Substitutions in an antibody Fv against a Yersinia lysozyme inhibitor

Target sequence: CSLVQPKNETLHYQCGGTKLTVMQDNKQDKVSLVLDGKQLTLPQVRAASGAKYSDNHYTFWSKGNTAFVERDEKVIINDCRLLTTPNDSILQGEDR

Starting Fv sequence: VH: QVQLVQSGAEVKKPGASVKVSCKGSGYNFKDDEMHWVRQAPGQRLEWIGEIEVYFGITYYNQKFKGRVTLTVDISASTAYMELSSLRSEDTAVYYCARWWVDEERNSLETVWGQGTLVTVSS VL: DVVMTQSPLSLPVTPGEPASISCRSSQSVRVSKGNDALNWYLQKPGQSPQLLIYGGSNRASGVPDRFSGSGSGTDFTLKISRVEAEDVGVYYCMQPLFAPLTFGQGTKVEIK

Structure prediction before any mutation:
Amino acid sequence: CSLVQPKNETLHYQCGGTKLTVMQDNKQDKVSLVLDGKQLTLPQVRAASGAKYSDNHYTFWSKGNTAFVERDEKVIINDCRLLTTPNDSILQGEDR
Amino acid sequence: QVQLVQSGAEVKKPGASVKVSCKGSGYNFKDDEMHWVRQAPGQRLEWIGEIEVYFGITYYNQKFKGRVTLTVDISASTAYMELSSLRSEDTAVYYCARWWVDEERNSLETVWGQGTLVTVSS
Amino acid sequence: DVVMTQSPLSLPVTPGEPASISCRSSQSVRVSKGNDALNWYLQKPGQSPQLLIYGGSNRASGVPDRFSGSGSGTDFTLKISRVEAEDVGVYYCMQPLFAPLTFGQGTKVEIK
């Protein structure tokens, strides 16, 4: 039986033409990201699917390798795909 | 009380399309996730995809990529699943399901439609 | 895709017996410490699925306390302490963490 610990990770997403870096703290059940020059720390909240982190103003919500960010019930960053190596492009399979 | 009522059974030929509707009542339709799941005879439940109703964000099982389209009509409180280029192996019962978190209880809640049988035969 | 594997696939029981169903995921479904994305559903004959357990171990609303879930990471168990006739049907585990969301094969519980 394999027991895999959550670990702190830095995750790099490509969100259309924008990159998003998310620091995942699985021991504290939080993510941190910089948005508009502000560092945000978002605690985990329960979700019906995926992993959701929110501070009542910002939400980071991922489902496997995809994610989006909302602010005050408005999507502000969308179509995020997790990069598996530095500088990966995730343009394949999208409308080009 | 929360209910999801789906459109009736359909019989289709291979190559056709089917559009199943799912009308919600008893809640604010724009909230939460609407999921679509199918079950072929004698087989496991299989997730087709979901739509985040408020934002219109869709996720699809890549098995169905290019053949499935999920939409909503918020004013009619109705979600739709359209599956094109039907094959005999698409014969299944198709379910819609609303999944949400009750924030006061911090609990996961679900409701499922009654299912729609789609039969694809030559 | 995350593969969910249930055991056993068929489980004949006598009412009043305990029952135990295992579910293994091909990769961890842990969201964070103490929070695993693992649901159990029951599909009674002729009915839509209904939620029994979410988050690995939380009973859904209205679910009797004879149902319990345990496990973490990749290995999960559903237990029924005393099976009743109304518990017959197919039990599915499901992970809602990674798209595509995936179900196990199902475990058919029936009266023998």
């Amino acid at each position: 039986c394999s027991l895999v610990q959550p670990k702190n990770e830095t995750l790099h997403y490509q969100c259309g033409g924008t990159k998003l870096t998310v620091m995942q703290d699985n021991k504290q059940d939080k993510v941190s990201l910089v948005l508009d020059g502000k560092q945000l720390t978002l605690p985990q909240v329960r979700a019906a699917s995926g992993a959701k982190y929110s501070d009542n103003h910002y939400t980071f919500w991922s489902k496997g390798n995809t994610a989006f960010v909302e602010r005050d019930e408005k999507v502000i960053i969308n179509d995020c795909r997790l990069l598996t190596t530095p500088n990966d492009s995730i343009l394949q399979g999208e409308d080009r | 009380q929360v209910q999801l009522v789906q459109s009736g059974a359909e019989v289709k030929k291979p190559g056709a399309s089917v559009k199943v509707s799912c009308k919600g009542s008893g809640y604010n339709f724009k909230d939460d996730e609407m999921h679509w799941v199918r079950q072929a005879p004698g087989q496991r439940l299989e997730w087709i995809g979901e739509i985040e109703v408020y934002f219109g964000i869709t996720y699809y099982n890549q098995k169905f990529k290019g053949r499935v389209t999920l939409t909503v009509d918020i004013s009619a409180s109705t979600a739709y699943m359209e599956l094109s280029s039907l094959r005999s192996e698409d014969t299944a019962v198709y379910y819609c399901a609303r999944w949400w978190v009750d924030e006061e209880r911090n609990s996961l809640e679900t409701v499922w439609g009654q299912g729609t049988l789609v039969t694809v035969s030559s | 895709d995350v593969v969910m594997t249930q055991s056993p696939l068929s489980l004949p029981v006598t009412p009043g017996e305990p029952a135990s169903i295992s579910c293994r995921s091909s990769q961890s479904v842990r969201v964070s410490k103490g929070n695993d994305a693992l649901n159990w559903y029951l599909q009674k004959p002729g009915q839509s699925p209904q939620l029994l357990i979410y988050g690995g171990s939380n009973r859904a609303s209205g679910v009797p306390d004879r149902f319990s879930g345990s496990g973490s990471g990749t290995d999960f168990t559903l237990k029924i302490s005393r099976v009743e006739a109304e518990d017959v049907g197919v039990y599915y585990c499901m992970q809602p963490l990674f798209a595509p969301l995936t179900f196990g094969q199902g475990t058919k519980v029936e009266i023998k």

The target is the membrane-bound lysozyme inhibitor of C-type lysozyme from Yersinia enterocolitica serotype O:8 / biotype 1B. The site spans strands bearing Asp29, Trp61, Lys63, Phe68, Glu70 and Val75, along with the loop from Gln44 to Gly50 and the loop residues Gly64 and Glu73. In the starting model, heavy-chain Glu33, Glu50 and Glu52 form salt bridges with target Lys63, while CDR-H3 and the light chain meet the loop around target Arg46.

All structures here are predicted, and every binding outcome is computed from them rather than measured. Residues are numbered sequentially along each chain, not by an antibody scheme. Each variant is built on and compared with the parent sequence, meaning the best design so far.

Heavy-chain N106W replaces a CDR-H3 asparagine that lies against target Arg46 and hydrogen-bonds to it through both backbone and side chain. Taken alone, this variant is predicted to bind far less tightly than the parent sequence, and it is dropped. The model cannot place the complex reliably, so there are no new contacts to interpret. A bulky indole may be a poor substitute for a small amide that accepts a hydrogen bond from arginine.

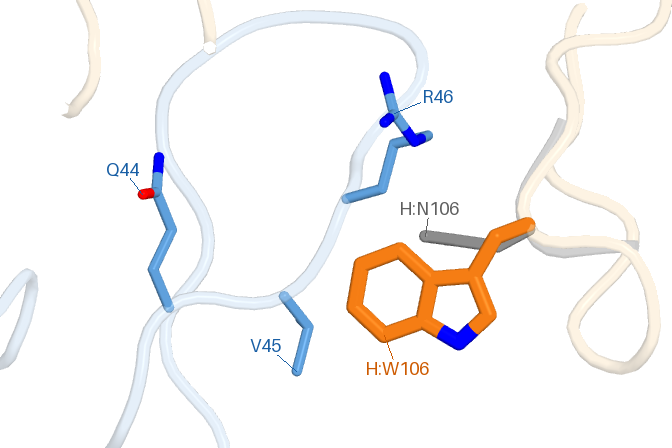
Heavy-chain N106W is shown with the old side chain in gray, the new one in orange, and target Gln44, Val45 and Arg46 in blue. In every panel, a dashed line is a polar contact in that particular model; only those that persist from model to model count as bonds in the text.

Light-chain K33F changes a CDR-L1 lysine that only grazes target Asn26 and Asp29. In this mutant, predicted binding is preserved, and the parent sequence stands. The phenylalanine rests against target Asn26 and Lys27, and its backbone hydrogen-bonds to Asn26 and Asp29. These gains may be offset elsewhere, since heavy-chain Glu52 and Asn106 lose their packing against target Trp61 and Arg46, respectively.

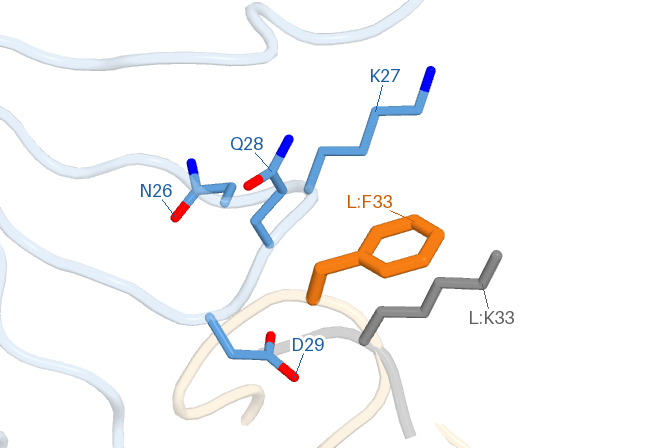
Light-chain K33F is shown with target Asn26, Lys27, Gln28 and Asp29.

Heavy-chain I57V shortens a CDR-H2 isoleucine that sits against target Phe68. Computed affinity stays level with the parent sequence, so isoleucine remains. Valine still reaches the same ring, which suggests that a slightly smaller hydrophobic side chain is enough here.

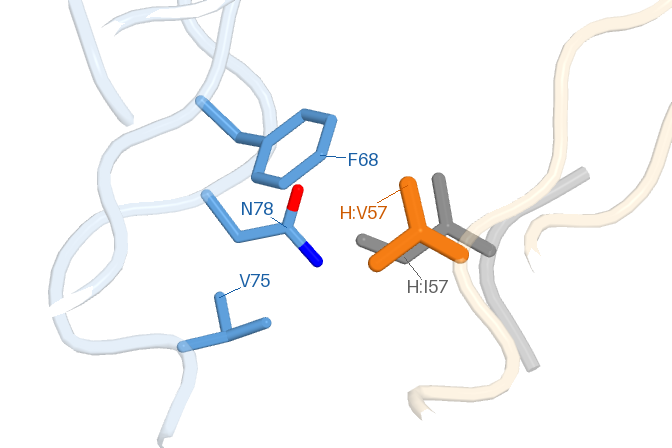
Heavy-chain I57V is shown with target Phe68, Val75 and Asn78.

Light-chain N35T replaces a CDR-L1 asparagine that hydrogen-bonds to target Gln44. According to the prediction, the Fv is no better or worse at holding the target, and the substitution is set aside. Threonine makes no consistent target contact. Light-chain Ser32 keeps its own hydrogen bond to target Gln44 and now also packs against it, which may cover the loss.

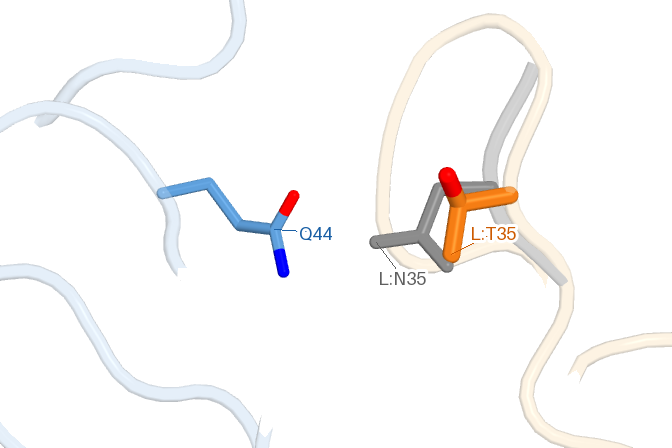
Light-chain N35T is shown with target Gln44.

Heavy-chain F55Y adds a hydroxyl to a CDR-H2 ring that contacts target Glu70, Glu73, Lys74 and Val75. The modeled complex suggests that this tightens binding, and the variant becomes the parent sequence. Tyrosine packs against just Glu70 and Val75 of the target and shows no new hydrogen bond, so the contacts do not explain the gain.

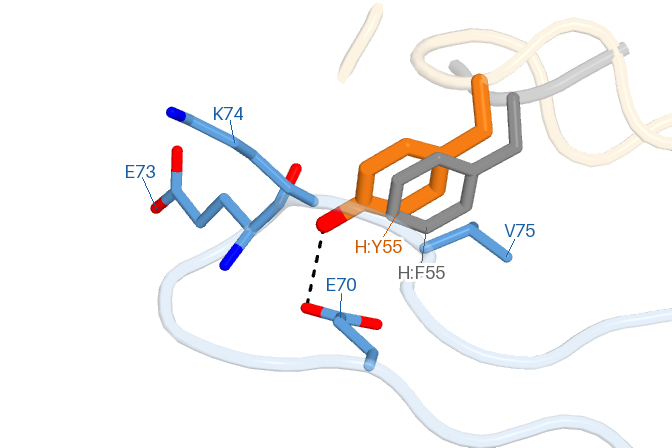
Heavy-chain F55Y is shown with target Glu70, Glu73, Lys74 and Val75.

Light-chain P96N and L97M change neighbors in CDR-L3. The proline touches target Ser49 and the leucine touches Gly50 and Ala51, while their backbones hydrogen-bond to those of target Gly50 and Gly64, respectively. Engineered into the parent sequence, the pair is expected to preserve binding, and it is not carried forward. Asparagine adds a hydrogen bond to the backbone of target Ala48, and methionine gives up the leucine's packing. Both backbone bonds survive, so this loop may depend more on its main chain than on these side chains.

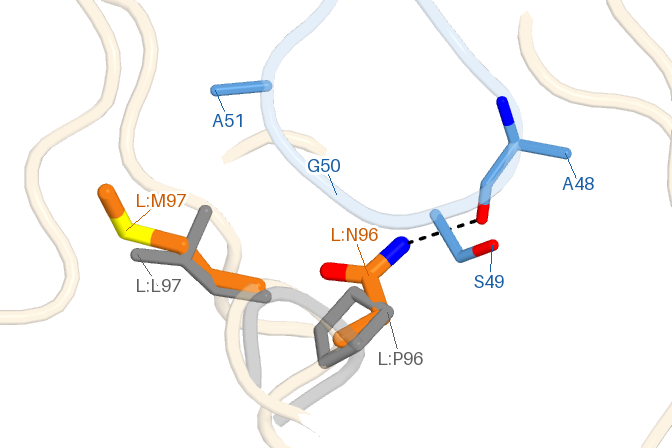
Light-chain P96N and L97M are shown with target Ala48, Ser49, Gly50 and Ala51.

Heavy-chain E52H and N106W replace a CDR-H2 glutamate that lies against target Trp61 and the asparagine that holds target Arg46. This variant is predicted to bind far less tightly than the parent sequence and is discarded. Histidine keeps the Trp61 contact and hydrogen-bonds to target Lys63. Tryptophan retains the packing and backbone bond to Arg46 but loses the side-chain hydrogen bond. N106W is the likelier cause, given its result alone, and the separate effect of E52H is unknown.

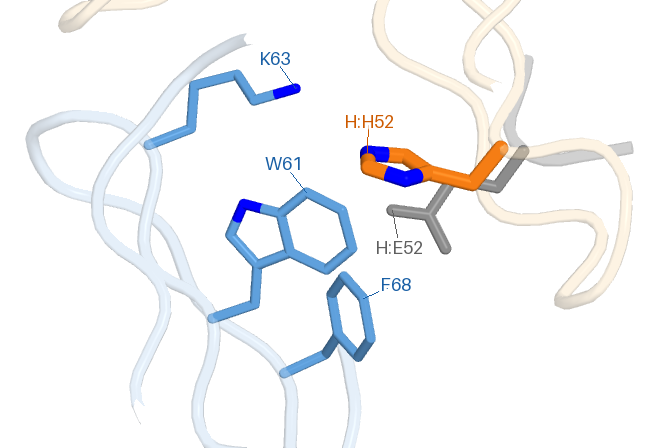
Heavy-chain E52H is shown with target Trp61, Lys63 and Phe68.

Heavy-chain Y54K, in CDR-H2, comes with light-chain N58D, in CDR-L2. The tyrosine rests on target Glu73, and the asparagine only brushes target Arg46. In the double mutant, computed binding is about unchanged, and neither substitution is kept. Lysine forms salt bridges with target Glu70 and Glu73, and aspartate pairs with Arg46. The cost of pulling charged groups out of water may cancel their attraction.

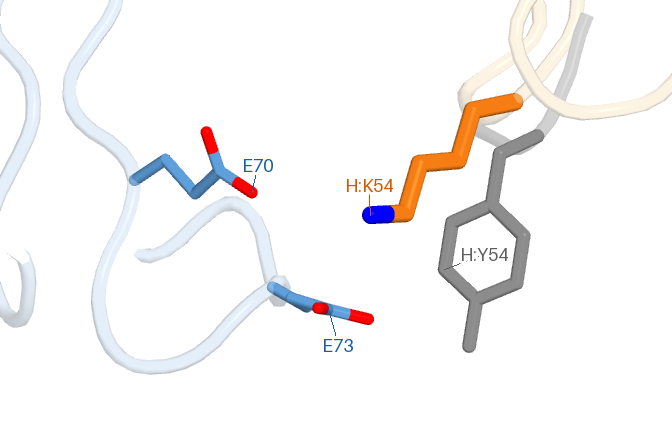
Heavy-chain Y54K is shown with target Glu70 and Glu73.

Heavy-chain I57D puts an aspartate in place of the isoleucine on target Phe68. Predicted affinity falls sharply, and the parent sequence is retained. Aspartate hydrogen-bonds to target Asn78 but leaves Phe68 and sits close to the like charge of Asp79. Heavy-chain packing against target Trp61 and Glu70 is also lost. Since valine is tolerated, the likely problem is the loss of hydrophobic contact combined with charge repulsion.

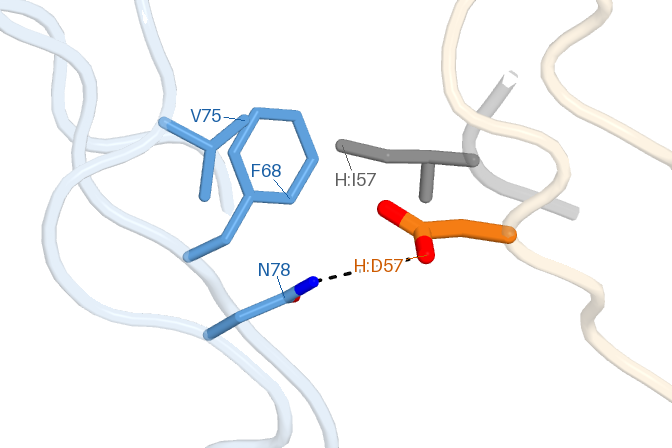
Heavy-chain I57D is shown with target Phe68, Val75 and Asn78.

Heavy-chain Y55H exchanges the tyrosine lying against target Glu70 and Val75 for histidine. According to the prediction, this makes the Fv worse at holding the target, so tyrosine stays. Histidine keeps both contacts and adds hydrogen bonds to target Glu70 and the backbone of Glu73, but heavy-chain Glu33 and Glu52 lose touch with target Trp61. A smaller, more polar ring may cover this patch less well, despite the added bonds.

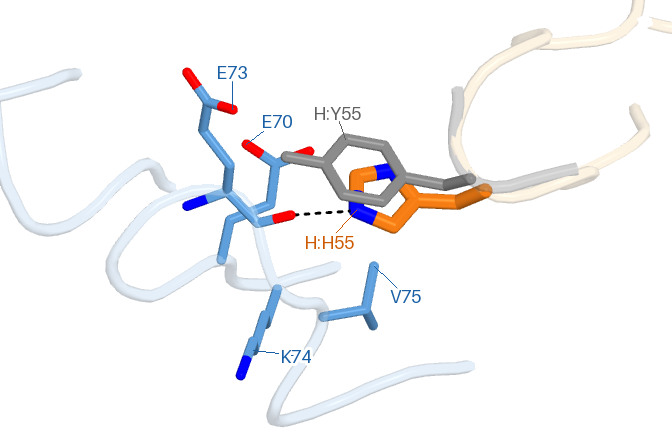
Heavy-chain Y55H is shown with target Glu70, Glu73, Lys74 and Val75.

Heavy-chain Y55M replaces the same tyrosine, on target Glu70 and Val75, with a flexible nonpolar side chain. The modeled complex suggests no real change in binding, and the parent sequence stands. Methionine contacts target Glu70, Glu73 and Val75, so an aromatic ring appears unnecessary. Hydrophobicity alone does not account for this position either, because phenylalanine ranks below tyrosine.

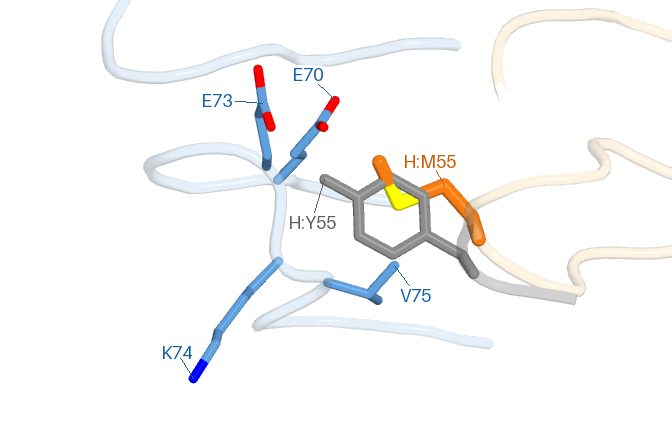
Heavy-chain Y55M is shown with target Glu70, Glu73, Lys74 and Val75.

Heavy-chain E52M replaces the glutamate that rests against target Trp61. Engineered into the parent sequence, this substitution is predicted to tighten binding, and it is carried forward. Methionine contacts both Trp61 and Phe68 of the target. Heavy-chain Tyr55 also reaches Trp61, while heavy-chain Glu33 loses that contact. A nonpolar side chain probably suits these aromatic rings better than a carboxylate, especially as heavy-chain Glu33 and Glu50 already pair with target Lys63.

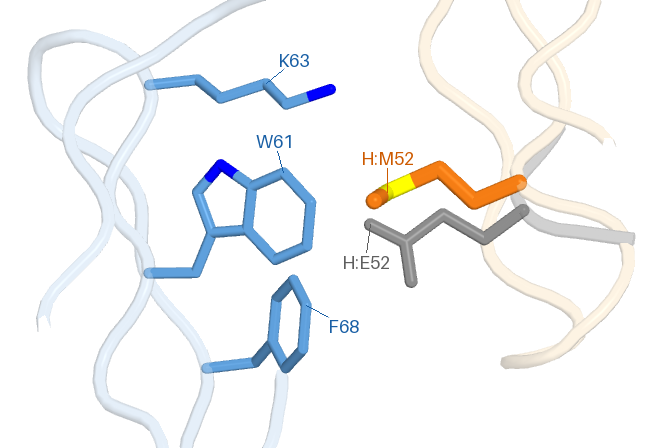
Heavy-chain E52M is shown with target Trp61, Lys63 and Phe68.

Heavy-chain Y54K is combined with light-chain F98Y, in CDR-L3. In the current parent sequence, the tyrosine touches and hydrogen-bonds to target Glu73, and the phenylalanine lies over target Gly64. By the model's estimate, this variant may well bind as tightly as the parent sequence, which is left unchanged. Lysine makes a salt bridge with Glu73, and the new tyrosine stays on Gly64. Each seems to trade an interaction for a comparable one, though their effects are not separated.

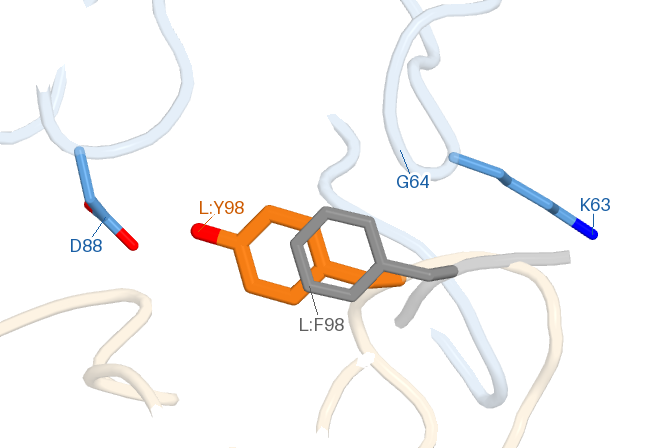
Light-chain F98Y is shown with target Lys63, Gly64 and Asp88.

Light-chain N58D and A99L change residues at the fringe of the interface. The asparagine scarcely reaches target Arg46, and the CDR-L3 alanine makes only glancing contact with target Lys63 and Gly64. In this mutant, predicted binding is slightly enhanced, and both substitutions enter the parent sequence. Aspartate forms a salt bridge with Arg46 and leucine lies against Lys63, although some packing on target Ala51, Trp61 and Gly64 is lost. Charge pairing or cover for the lysine's hydrocarbon stem could each help. Neither substitution is tested alone, so the small gain belongs to the pair.

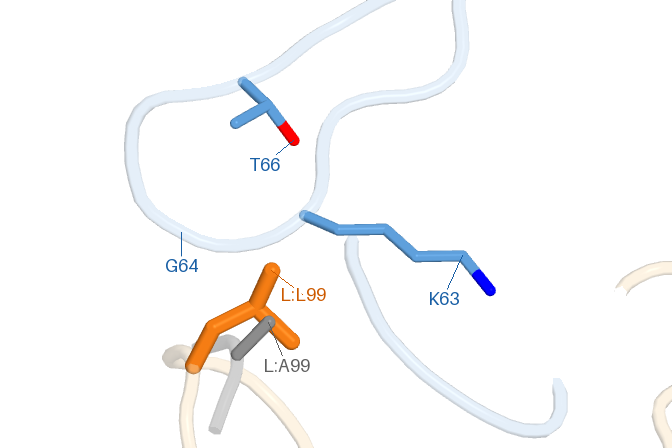
Light-chain A99L is shown with target Lys63, Gly64 and Thr66.

The best design overall carries heavy-chain E52M and F55Y with light-chain N58D and A99L. Its predicted binding is far better than that of the starting Fv, and its interface is modeled with confidence.

Final Fv sequence: VH: QVQLVQSGAEVKKPGASVKVSCKGSGYNFKDDEMHWVRQAPGQRLEWIGEIMVYYGITYYNQKFKGRVTLTVDISASTAYMELSSLRSEDTAVYYCARWWVDEERNSLETVWGQGTLVTVSS VL: DVVMTQSPLSLPVTPGEPASISCRSSQSVRVSKGNDALNWYLQKPGQSPQLLIYGGSDRASGVPDRFSGSGSGTDFTLKISRVEAEDVGVYYCMQPLFLPLTFGQGTKVEIK

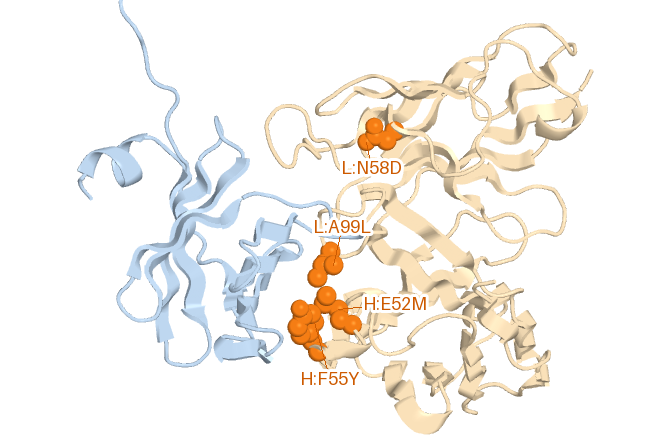
The whole final complex is shown with the target in pale blue, the Fv in pale orange, and the side chains that differ from the start as orange spheres.

Against this target, the predictions favor a largely nonpolar CDR-H2 surface over target Trp61, Phe68 and Val75. On the heavy chain, that means methionine at 52, tyrosine or methionine at 55, and isoleucine or valine at 57. Beside this patch, target Lys63 is met by the acidic heavy-chain Glu33 and Glu50 and flanked by heavy-chain Tyr59.

At target Arg46, the models favor keeping the small, hydrogen-bonding heavy-chain Asn106, with heavy-chain Val101 and Leu108 packing along the same target loop. Light-chain Asp58 at Arg46 and light-chain Leu99 at Lys63 are modestly favored as a pair. CDR-L3 supplies backbone hydrogen bonds to target Gly50 and Gly64, and both it and CDR-L1 tolerate the side-chain changes tried.

The predictions argue against tryptophan at heavy-chain 106, aspartate at heavy-chain 57 and, less strongly, histidine at heavy-chain 55. Extra hydrogen bonds and salt bridges do not reliably improve computed binding, particularly when they come at the expense of packing on the target's aromatic rings.